Q: What are the two sequences?

A: The target is an HTH LysR-type domain-containing protein from an unclassified Cupriavidus, possibly just one domain: MKLISLHALVLFVEHGDIISAAKAANLQPSRIRYQLRLLEDNLCAPLIKKYRGKCLPTPLGREIYGKAVRTLAMWGAILEDSRRGNSTPTGQSADLLPGEVFGDSAE

The starting binder is a nanobody, numbered sequentially like the target: QVQLQESGGGLVQPGGSLRLSCAASGSISWLIGVGWYRQPPGKQREWVATIYVGGYIKYADSVKGRFAISRDNAKNTVYLQMNDLKPEDTAVYYCNAQSYDSSSWGQGTQVTVSS

This is the structural model for those sequences.
Amino acid sequence: MKLISLHALVLFVEHGDIISAAKAANLQPSRIRYQLRLLEDNLCAPLIKKYRGKCLPTPLGREIYGKAVRTLAMWGAILEDSRRGNSTPTGQSADLLPGEVFGDSAE
Amino acid sequence: QVQLQESGGGLVQPGGSLRLSCAASGSISWLIGVGWYRQPPGKQREWVATIYVGGYIKYADSVKGRFAISRDNAKNTVYLQMNDLKPEDTAVYYCNAQSYDSSSWGQGTQVTVSS
């Protein structure tokens, strides 16, 4: 399972369809679909369902969405900290964020 | 590759406000994060604020309560609203877009706070 597959799920849930998610990612729709399929294959469970011609997240897809957002944000914080590694005492800079939740008061 | 262009810098009096913009050539929704950094005259570049995927935000302590970062996915633009500006906020401000395998920097926009 790769971080890019988690991000594809995030974009799909936020945009509501593959075409809009692909446009947001500046990728072909087939790349988003491929990443979502890889994620489903790794989890051995569907994250997408069709209902009345629309692709919607499954209950598992919605649960994974919340966790995926937190995971990607924490990864971004790690990469940002590694770029400042030569100036580790960066004064007032942000701390590493173990346990920080998505959004404001979400838990 | 995402290309970034900062704008909105200028000369402002202490206590004033500016809004910086970072326009991206591609979608910012796919980026892990978009951050603002600044380099004061004769000093090292320092981190200011970052907005991550899903809307998670962090600020440097020196700007908390005065600066606000935001994102407009439809315009592929990240903003930095800078209020109550002080002379020590004088710097070249840079936008940084973080992806999975690389990062991109803009060319910078000058902010000068002068009394």
């Amino acid at each position: 399972m790769k971080l890019i597959s988690l991000h594809a799920l995030v974009l799909f849930v936020e945009h509501g369809d593959i075409i809009s998610a692909a446009k947001a990612a500046n990728l072909q729709p087939s790349r988003i679909r491929y990443q979502l399929r890889l994620l489903e294959d790794n989890l051995c469970a569907p994250l997408i369902k069709k209902y009345r011609g629309k692709c919607l997240p499954t209950p598992l897809g919605r649960e994974i969405y919340g966790k995926a957002v937190r995971t990607l944000a924490m990864w971004g914080a790690i990469l940002e900290d590694s770029r400042r590694g030569n100036s580790t005492p960066t004064g007032q800079s942000a701390d590493l964020l173990p346990g920080e939740v998505f959004g404001d008061s979400a838990e | 590759q995402v290309q970034l262009q900062e704008s909105g810098g200028g000369l402002v009096q202490p206590g004033g406000s500016l809004r910086l913009s970072c326009a991206a050539s591609g979608s910012i929704s796919w980026l892990i994060g978009v951050g603002w950094y600044r380099q004061p005259p004769g000093k090292q570049r320092e981190w200011v604020a970052t907005i991550y995927v899903g809307g998670y935000i962090k600020y440097a302590d020196s700007v908390k309560g005065r600066f606000a970062i935001s994102r407009d996915n439809a315009k592929n633009t990240v903003y930095l609203q800078m209020n109550d500006l002080k002379p020590e906020d004088t710097a070249v401000y840079y936008c940084n877009a973080q992806s999975y395998d690389s990062s991109s920097w803009g060319q910078g926009t000058q902010v000068t706070v002068s009394s």

Q: Where does it sit?

A: On a mostly helical surface. Its CDR1 lies by the target's His7 and Ala24, CDR2 by Ala73 and Glu80, and CDR3 by Leu3 and Arg83. All structures and binding effects here come from prediction, not from laboratory measurement. Each design is compared with the template, the best one so far.

Q: What do Y52L, Y56R and Y100P do together?

A: The design ranks lower and is dropped. In the template, Tyr52 in CDR2 hydrogen-bonds to target Glu80, Tyr56 only grazes the target, and Tyr100 in CDR3 rests on target Leu3, Ile4, His7 and Leu72. Without these rings no reliable pose emerges, and no single substitution can be blamed.

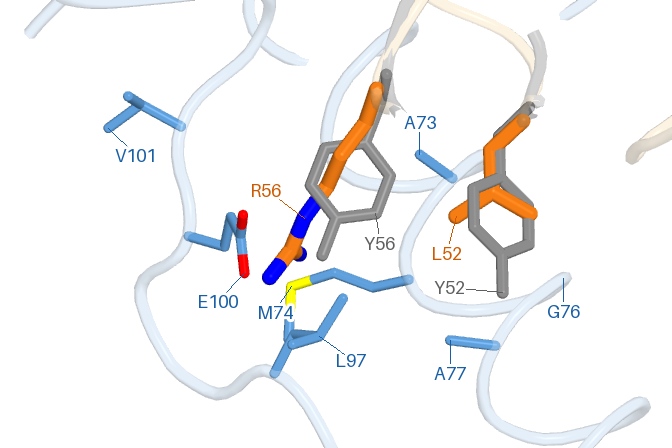
Y56R and Y52L overlaid on the earlier pose near target Ala73 and Ala77, with old side chains gray, new ones orange and target residues blue. Only one of the repeated predictions is pictured each time, with dashes for its possible hydrogen bonds; the discussion ignores those that don't recur across predictions.

Q: And Y100T alone?

A: The modelled interaction gets stronger, making this the template. Tyrosine's hydrogen bond to target His7 goes, while threonine touches target Leu3 and Trp75 and bonds to Trp75 through its backbone. The smaller residue may let the binder settle differently, since the pose shifts and CDR1 gains hydrogen bonds to the target backbone.

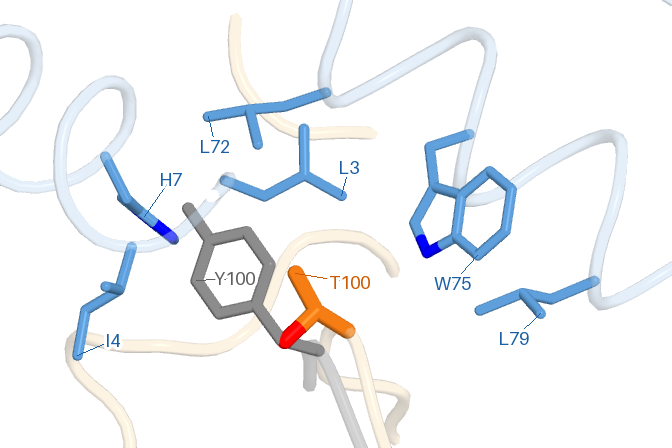
Y100T beside target Leu3, His7 and Trp75.

Q: What about K58R in CDR2?

A: It is predicted to be advantageous and is carried forward. Lysine forms a salt bridge with target Asp81. In a shifted pose, arginine pairs with both Glu80 and Asp81, packs against Ala77 and hydrogen-bonds to Ser93 and the Ala94 backbone. Its broad guanidinium group probably suits the neighbouring acids better.

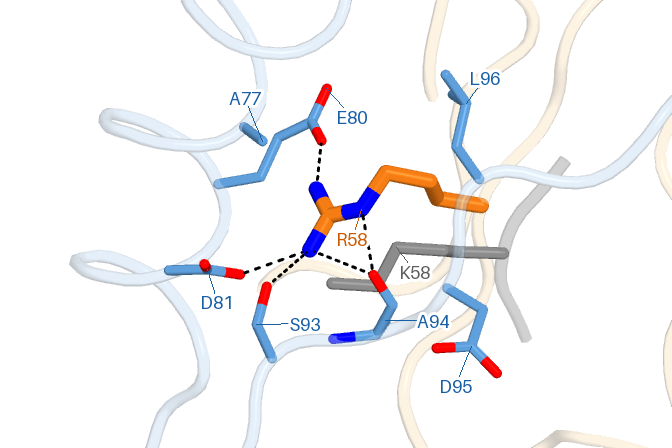
K58R with target Glu80, Asp81 and Ser93.

Q: How does S102G fare?

A: It is predicted to be tolerated, with no gain, so the template stays. Neither serine nor glycine makes lasting target contact at this CDR3 position.

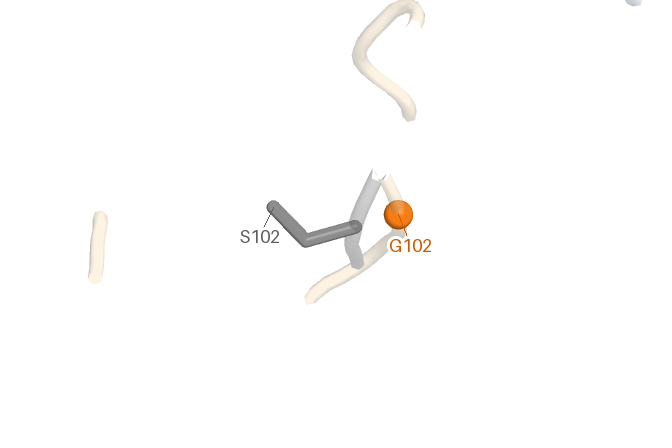
S102G, with no target residue near enough to draw.

Q: What happens with G55L, Y56Q and I57P?

A: They are predicted to be severely damaging and are discarded. In the template, CDR2 residues Gly55 and Ile57 pair backbone to backbone with target Gly99 and Leu97, while Tyr56 packs on target Val69 and Arg70. The new design cannot be placed reliably. Proline lacks a backbone NH and could disrupt that pairing, though its effect is not isolated.

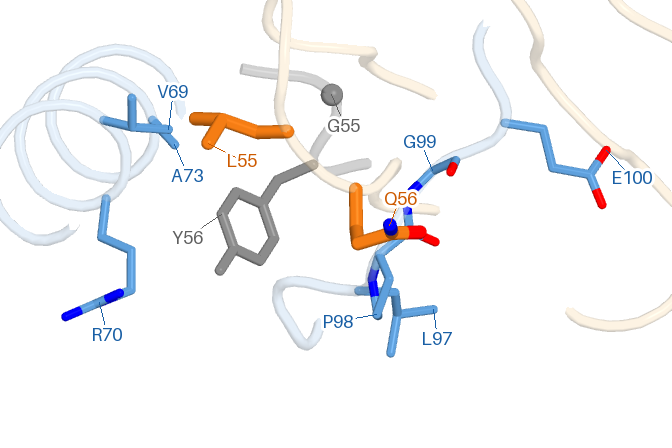
G55L and Y56Q overlaid on the earlier pose near target Val69, Arg70 and Gly99.

Q: And Y56I?

A: This ranks lower and is not kept. Isoleucine retains target Val69 and Arg70 and adds Ala73, but loses tyrosine's contacts with Leu96 through Pro98. The pose shifts and binder Gly55 loses its backbone bond, so this template may rely on the target's C-terminal stretch.

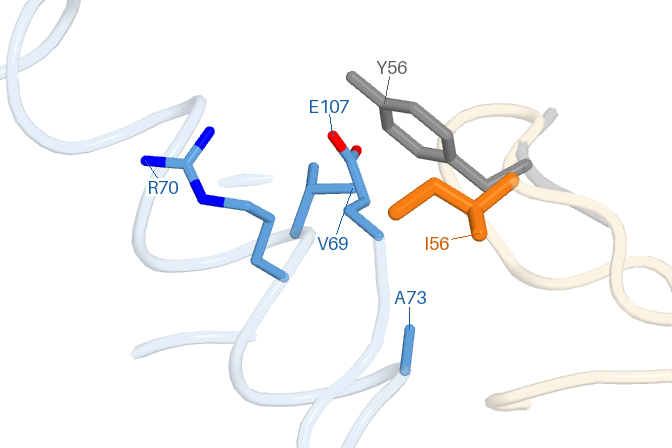
Y56I by target Val69, Arg70 and Ala73, with the old binder overlaid on the new pose.

Q: What does R58F do?

A: The modelled interaction gets much weaker, so arginine stays. No dependable pose remains. Phenylalanine cannot replace the salt bridges to target Glu80 and Asp81, which is the likely cost.

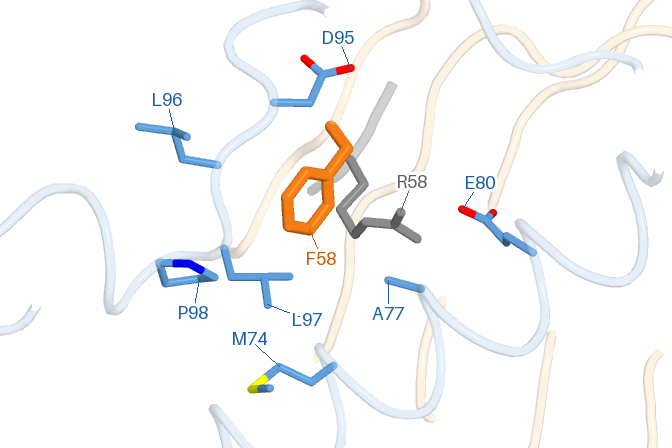
R58F near target Ala77, Glu80 and Leu96.

Q: How about Y52I?

A: It is predicted to weaken binding sharply and is rejected. Tyr52 packs against target Ala73, Glu80 and Leu96 and hydrogen-bonds to Glu80. Isoleucine, like leucine earlier, yields no trustworthy pose. Both lack the ring and hydroxyl, suggesting that hydrophobicity alone is insufficient here.

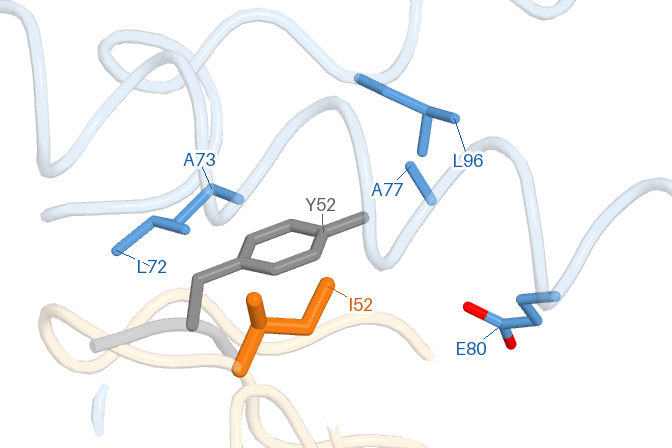
Y52I among target Ala73, Glu80 and Leu96.

Q: What comes of I57T?

A: The design ranks higher and becomes the template. Threonine gives up isoleucine's packing on target Leu97 through Gly99, but keeps the backbone pairing with Leu97 and adds a side-chain hydrogen bond to that residue's backbone. The hydroxyl plausibly suits an exposed stretch of main chain.

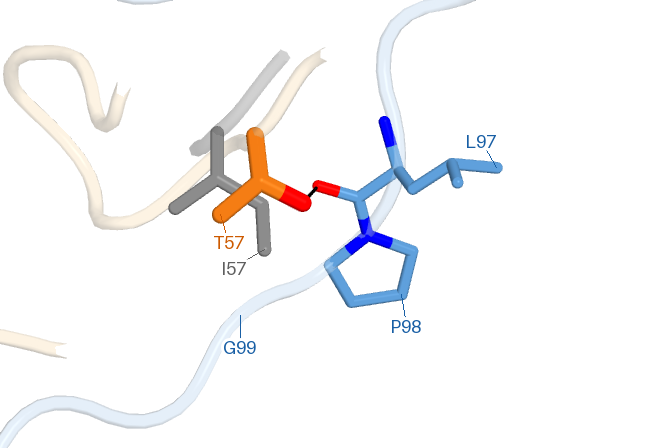
I57T alongside target Leu97, Pro98 and Gly99.

Q: And Y56D?

A: Binding is predicted to weaken, leaving the template unchanged. Tyr56 now packs on target Val69, Arg70 and Leu96 and hydrogen-bonds to Arg70. Aspartate might seem a natural partner for that arginine, but the pose shifts and it holds no lasting contact. A short, charged side chain probably covers this patch poorly.

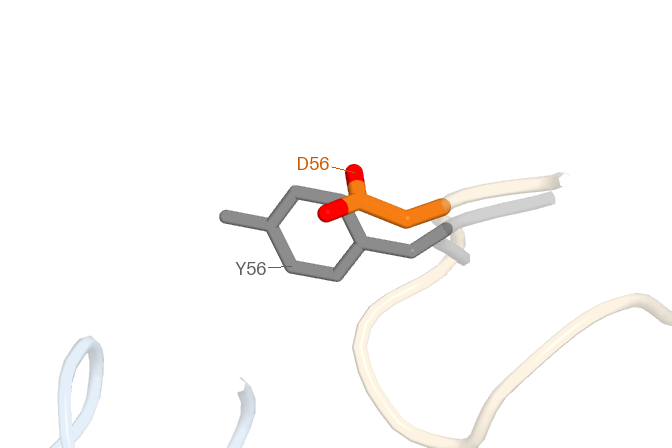
Y56D with the old binder overlaid on the new pose and no target residue near enough to draw.

Q: What about Y56R, R58L and Q98W together?

A: That design ranks far lower and is set aside. It has no reliable pose. The substitutions remove Tyr56's packing, Arg58's salt bridges and the hydrogen bond from Gln98 in CDR3 to target Arg83. Losing the charge at 58 fits the R58F result, but the three effects cannot be separated.

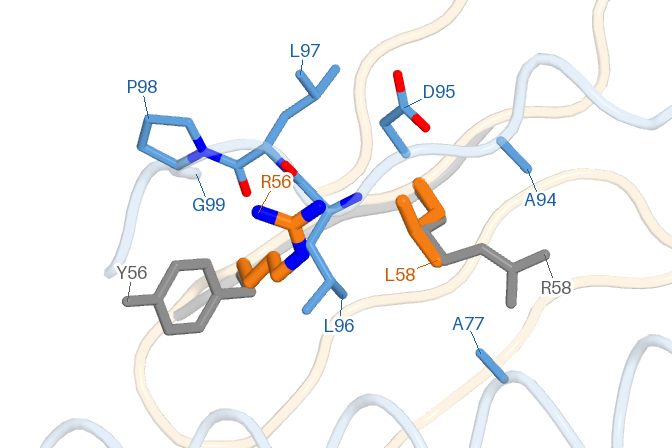
R58L and Y56R overlaid on the earlier pose near target Ala77 and Leu96.

Q: How does Y56I do on the template carrying Thr57?

A: The modelled interaction again gets weaker, so Tyr56 stays. Isoleucine touches target Val69, Arg70 and Ala73, but lacks the hydrogen bond to Arg70 and the contact with Leu96. As the pose moves, binder Tyr52 also loses target Leu96.

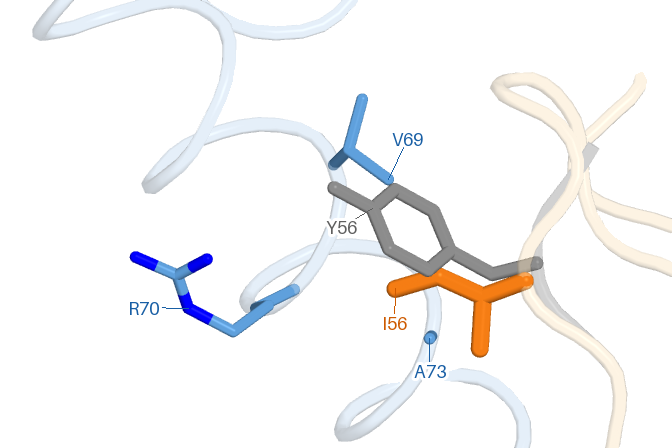
Y56I against target Val69, Arg70 and Ala73, with the old binder overlaid on the new pose.

Q: What does S103E in CDR3 do?

A: The ranking is essentially unchanged, and it is not adopted. Serine just brushes target Arg83, whereas glutamate packs against it and forms a salt bridge with Arg84. Binder Tyr37 meanwhile loses its hydrogen bond to Arg83, which may offset the gain.

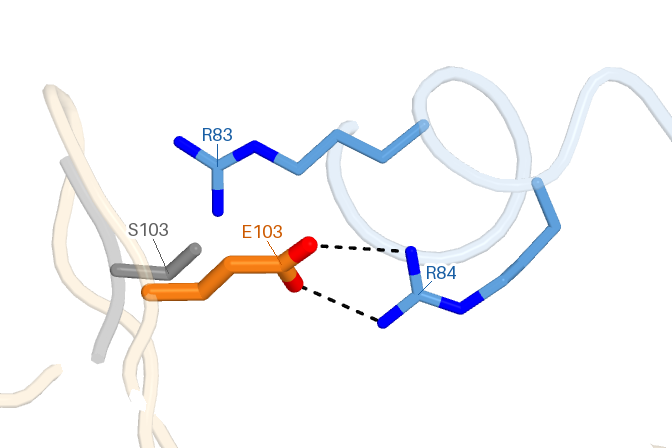
S103E with target Arg83 and Arg84.

Q: And G55S?

A: It is predicted to be neutral, so the template stands. Serine keeps glycine's backbone hydrogen bond to target Gly99. That bond needs no side chain, which probably explains the tolerance.

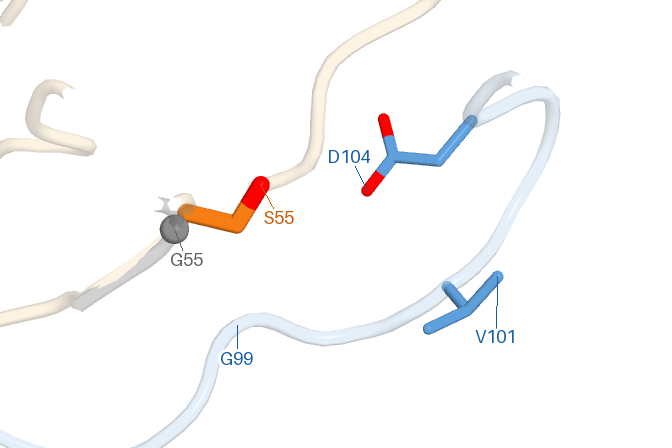
G55S near target Gly99, Val101 and Asp104.

Q: What about Y56I, T100Y and S102G together?

A: The combination is predicted to strengthen binding and becomes the template. Ile56 trades target Leu96 and the Arg70 hydrogen bond for contact with Ala73. Tyr100 gives up threonine's bond to target Trp75, packs on Leu3, Ile4 and His7, and hydrogen-bonds to His7. Gly102 makes no lasting contact. The pose shifts, and binder Ser29 regains its backbone bond to His7.

Y56I alone ranks lower, S102G alone is neutral, and threonine earlier outranks tyrosine at 100. These preferences therefore seem to depend on the surrounding residues and pose, and no one substitution earns the credit.

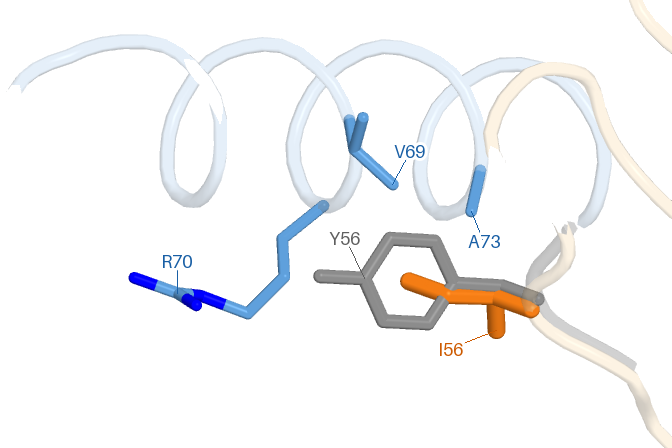
Y56I next to target Val69, Arg70 and Ala73, with the old binder overlaid on the new pose.

Q: How do T50I, N96W and S103Y fare?

A: The modelled interaction becomes far weaker, and they are dropped. Thr50 in CDR2 hydrogen-bonds to target Glu80, which isoleucine hardly touches. Asn96 in CDR3 hydrogen-bonds to target Arg83, whereas tryptophan merely packs on Glu80. Tyr103 leans on Arg83, but the pose shifts and binder Tyr52 loses its packing on Glu80. Replacing polar partners of charged residues with hydrophobic bulk is a plausible cause, though the individual shares are unknown.

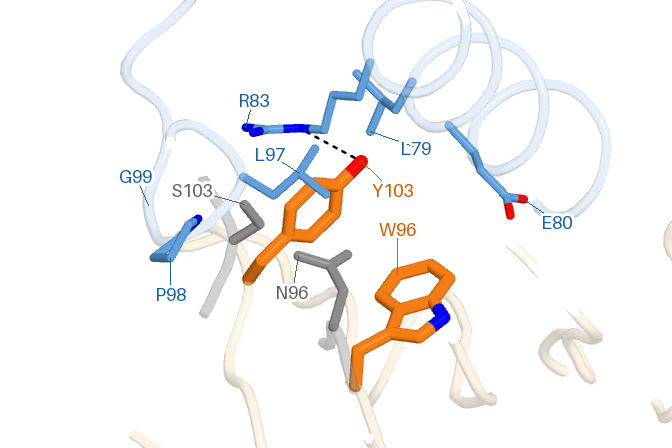
S103Y and N96W near target Leu79, Glu80 and Arg83.

Q: Which design is best overall?

A: The one carrying Y56I, I57T, K58R and S102G, with Tyr100 restored. It ranks far higher than the start, and its interface is predicted with confidence: QVQLQESGGGLVQPGGSLRLSCAASGSISWLIGVGWYRQPPGKQREWVATIYVGGITRYADSVKGRFAISRDNAKNTVYLQMNDLKPEDTAVYYCNAQSYDGSSWGQGTQVTVSS

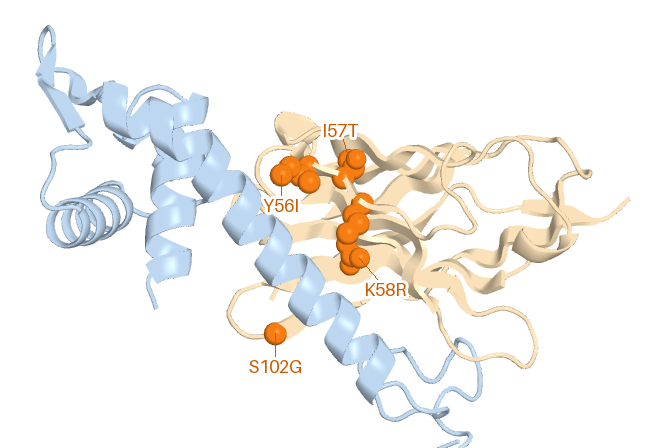
The final complex, with the target pale blue, the binder pale orange and side chains differing from the start as orange spheres.

Q: What does this target want from a binder?

A: The predictions favor polar partners for its charged helix face. Binder Arg58 pairs with target Glu80 and Asp81, and Tyr52 and Thr50 hydrogen-bond to Glu80. Binder Tyr37, Asn96 and Gln98 hydrogen-bond to target Arg83.

Around target Ile4 and His7, the best model uses aromatic packing from binder Trp30 and Tyr100, with Ser27 and Ser29 adding hydrogen bonds nearby, although CDR1 is never varied. Binder positions 56 and 100 are best judged together: tyrosine at 56 is favored alongside Thr100, while isoleucine works alongside Tyr100 and Gly102. Threonine is favored at 57 where it meets the target backbone, and the single substitutions at 55, 102 and 103 change little.

The predictions argue against aliphatic replacements for Tyr52, uncharged hydrophobic residues at 58, aspartate at 56, and combined substitutions that strip hydrogen-bonding partners from target Glu80 and Arg83.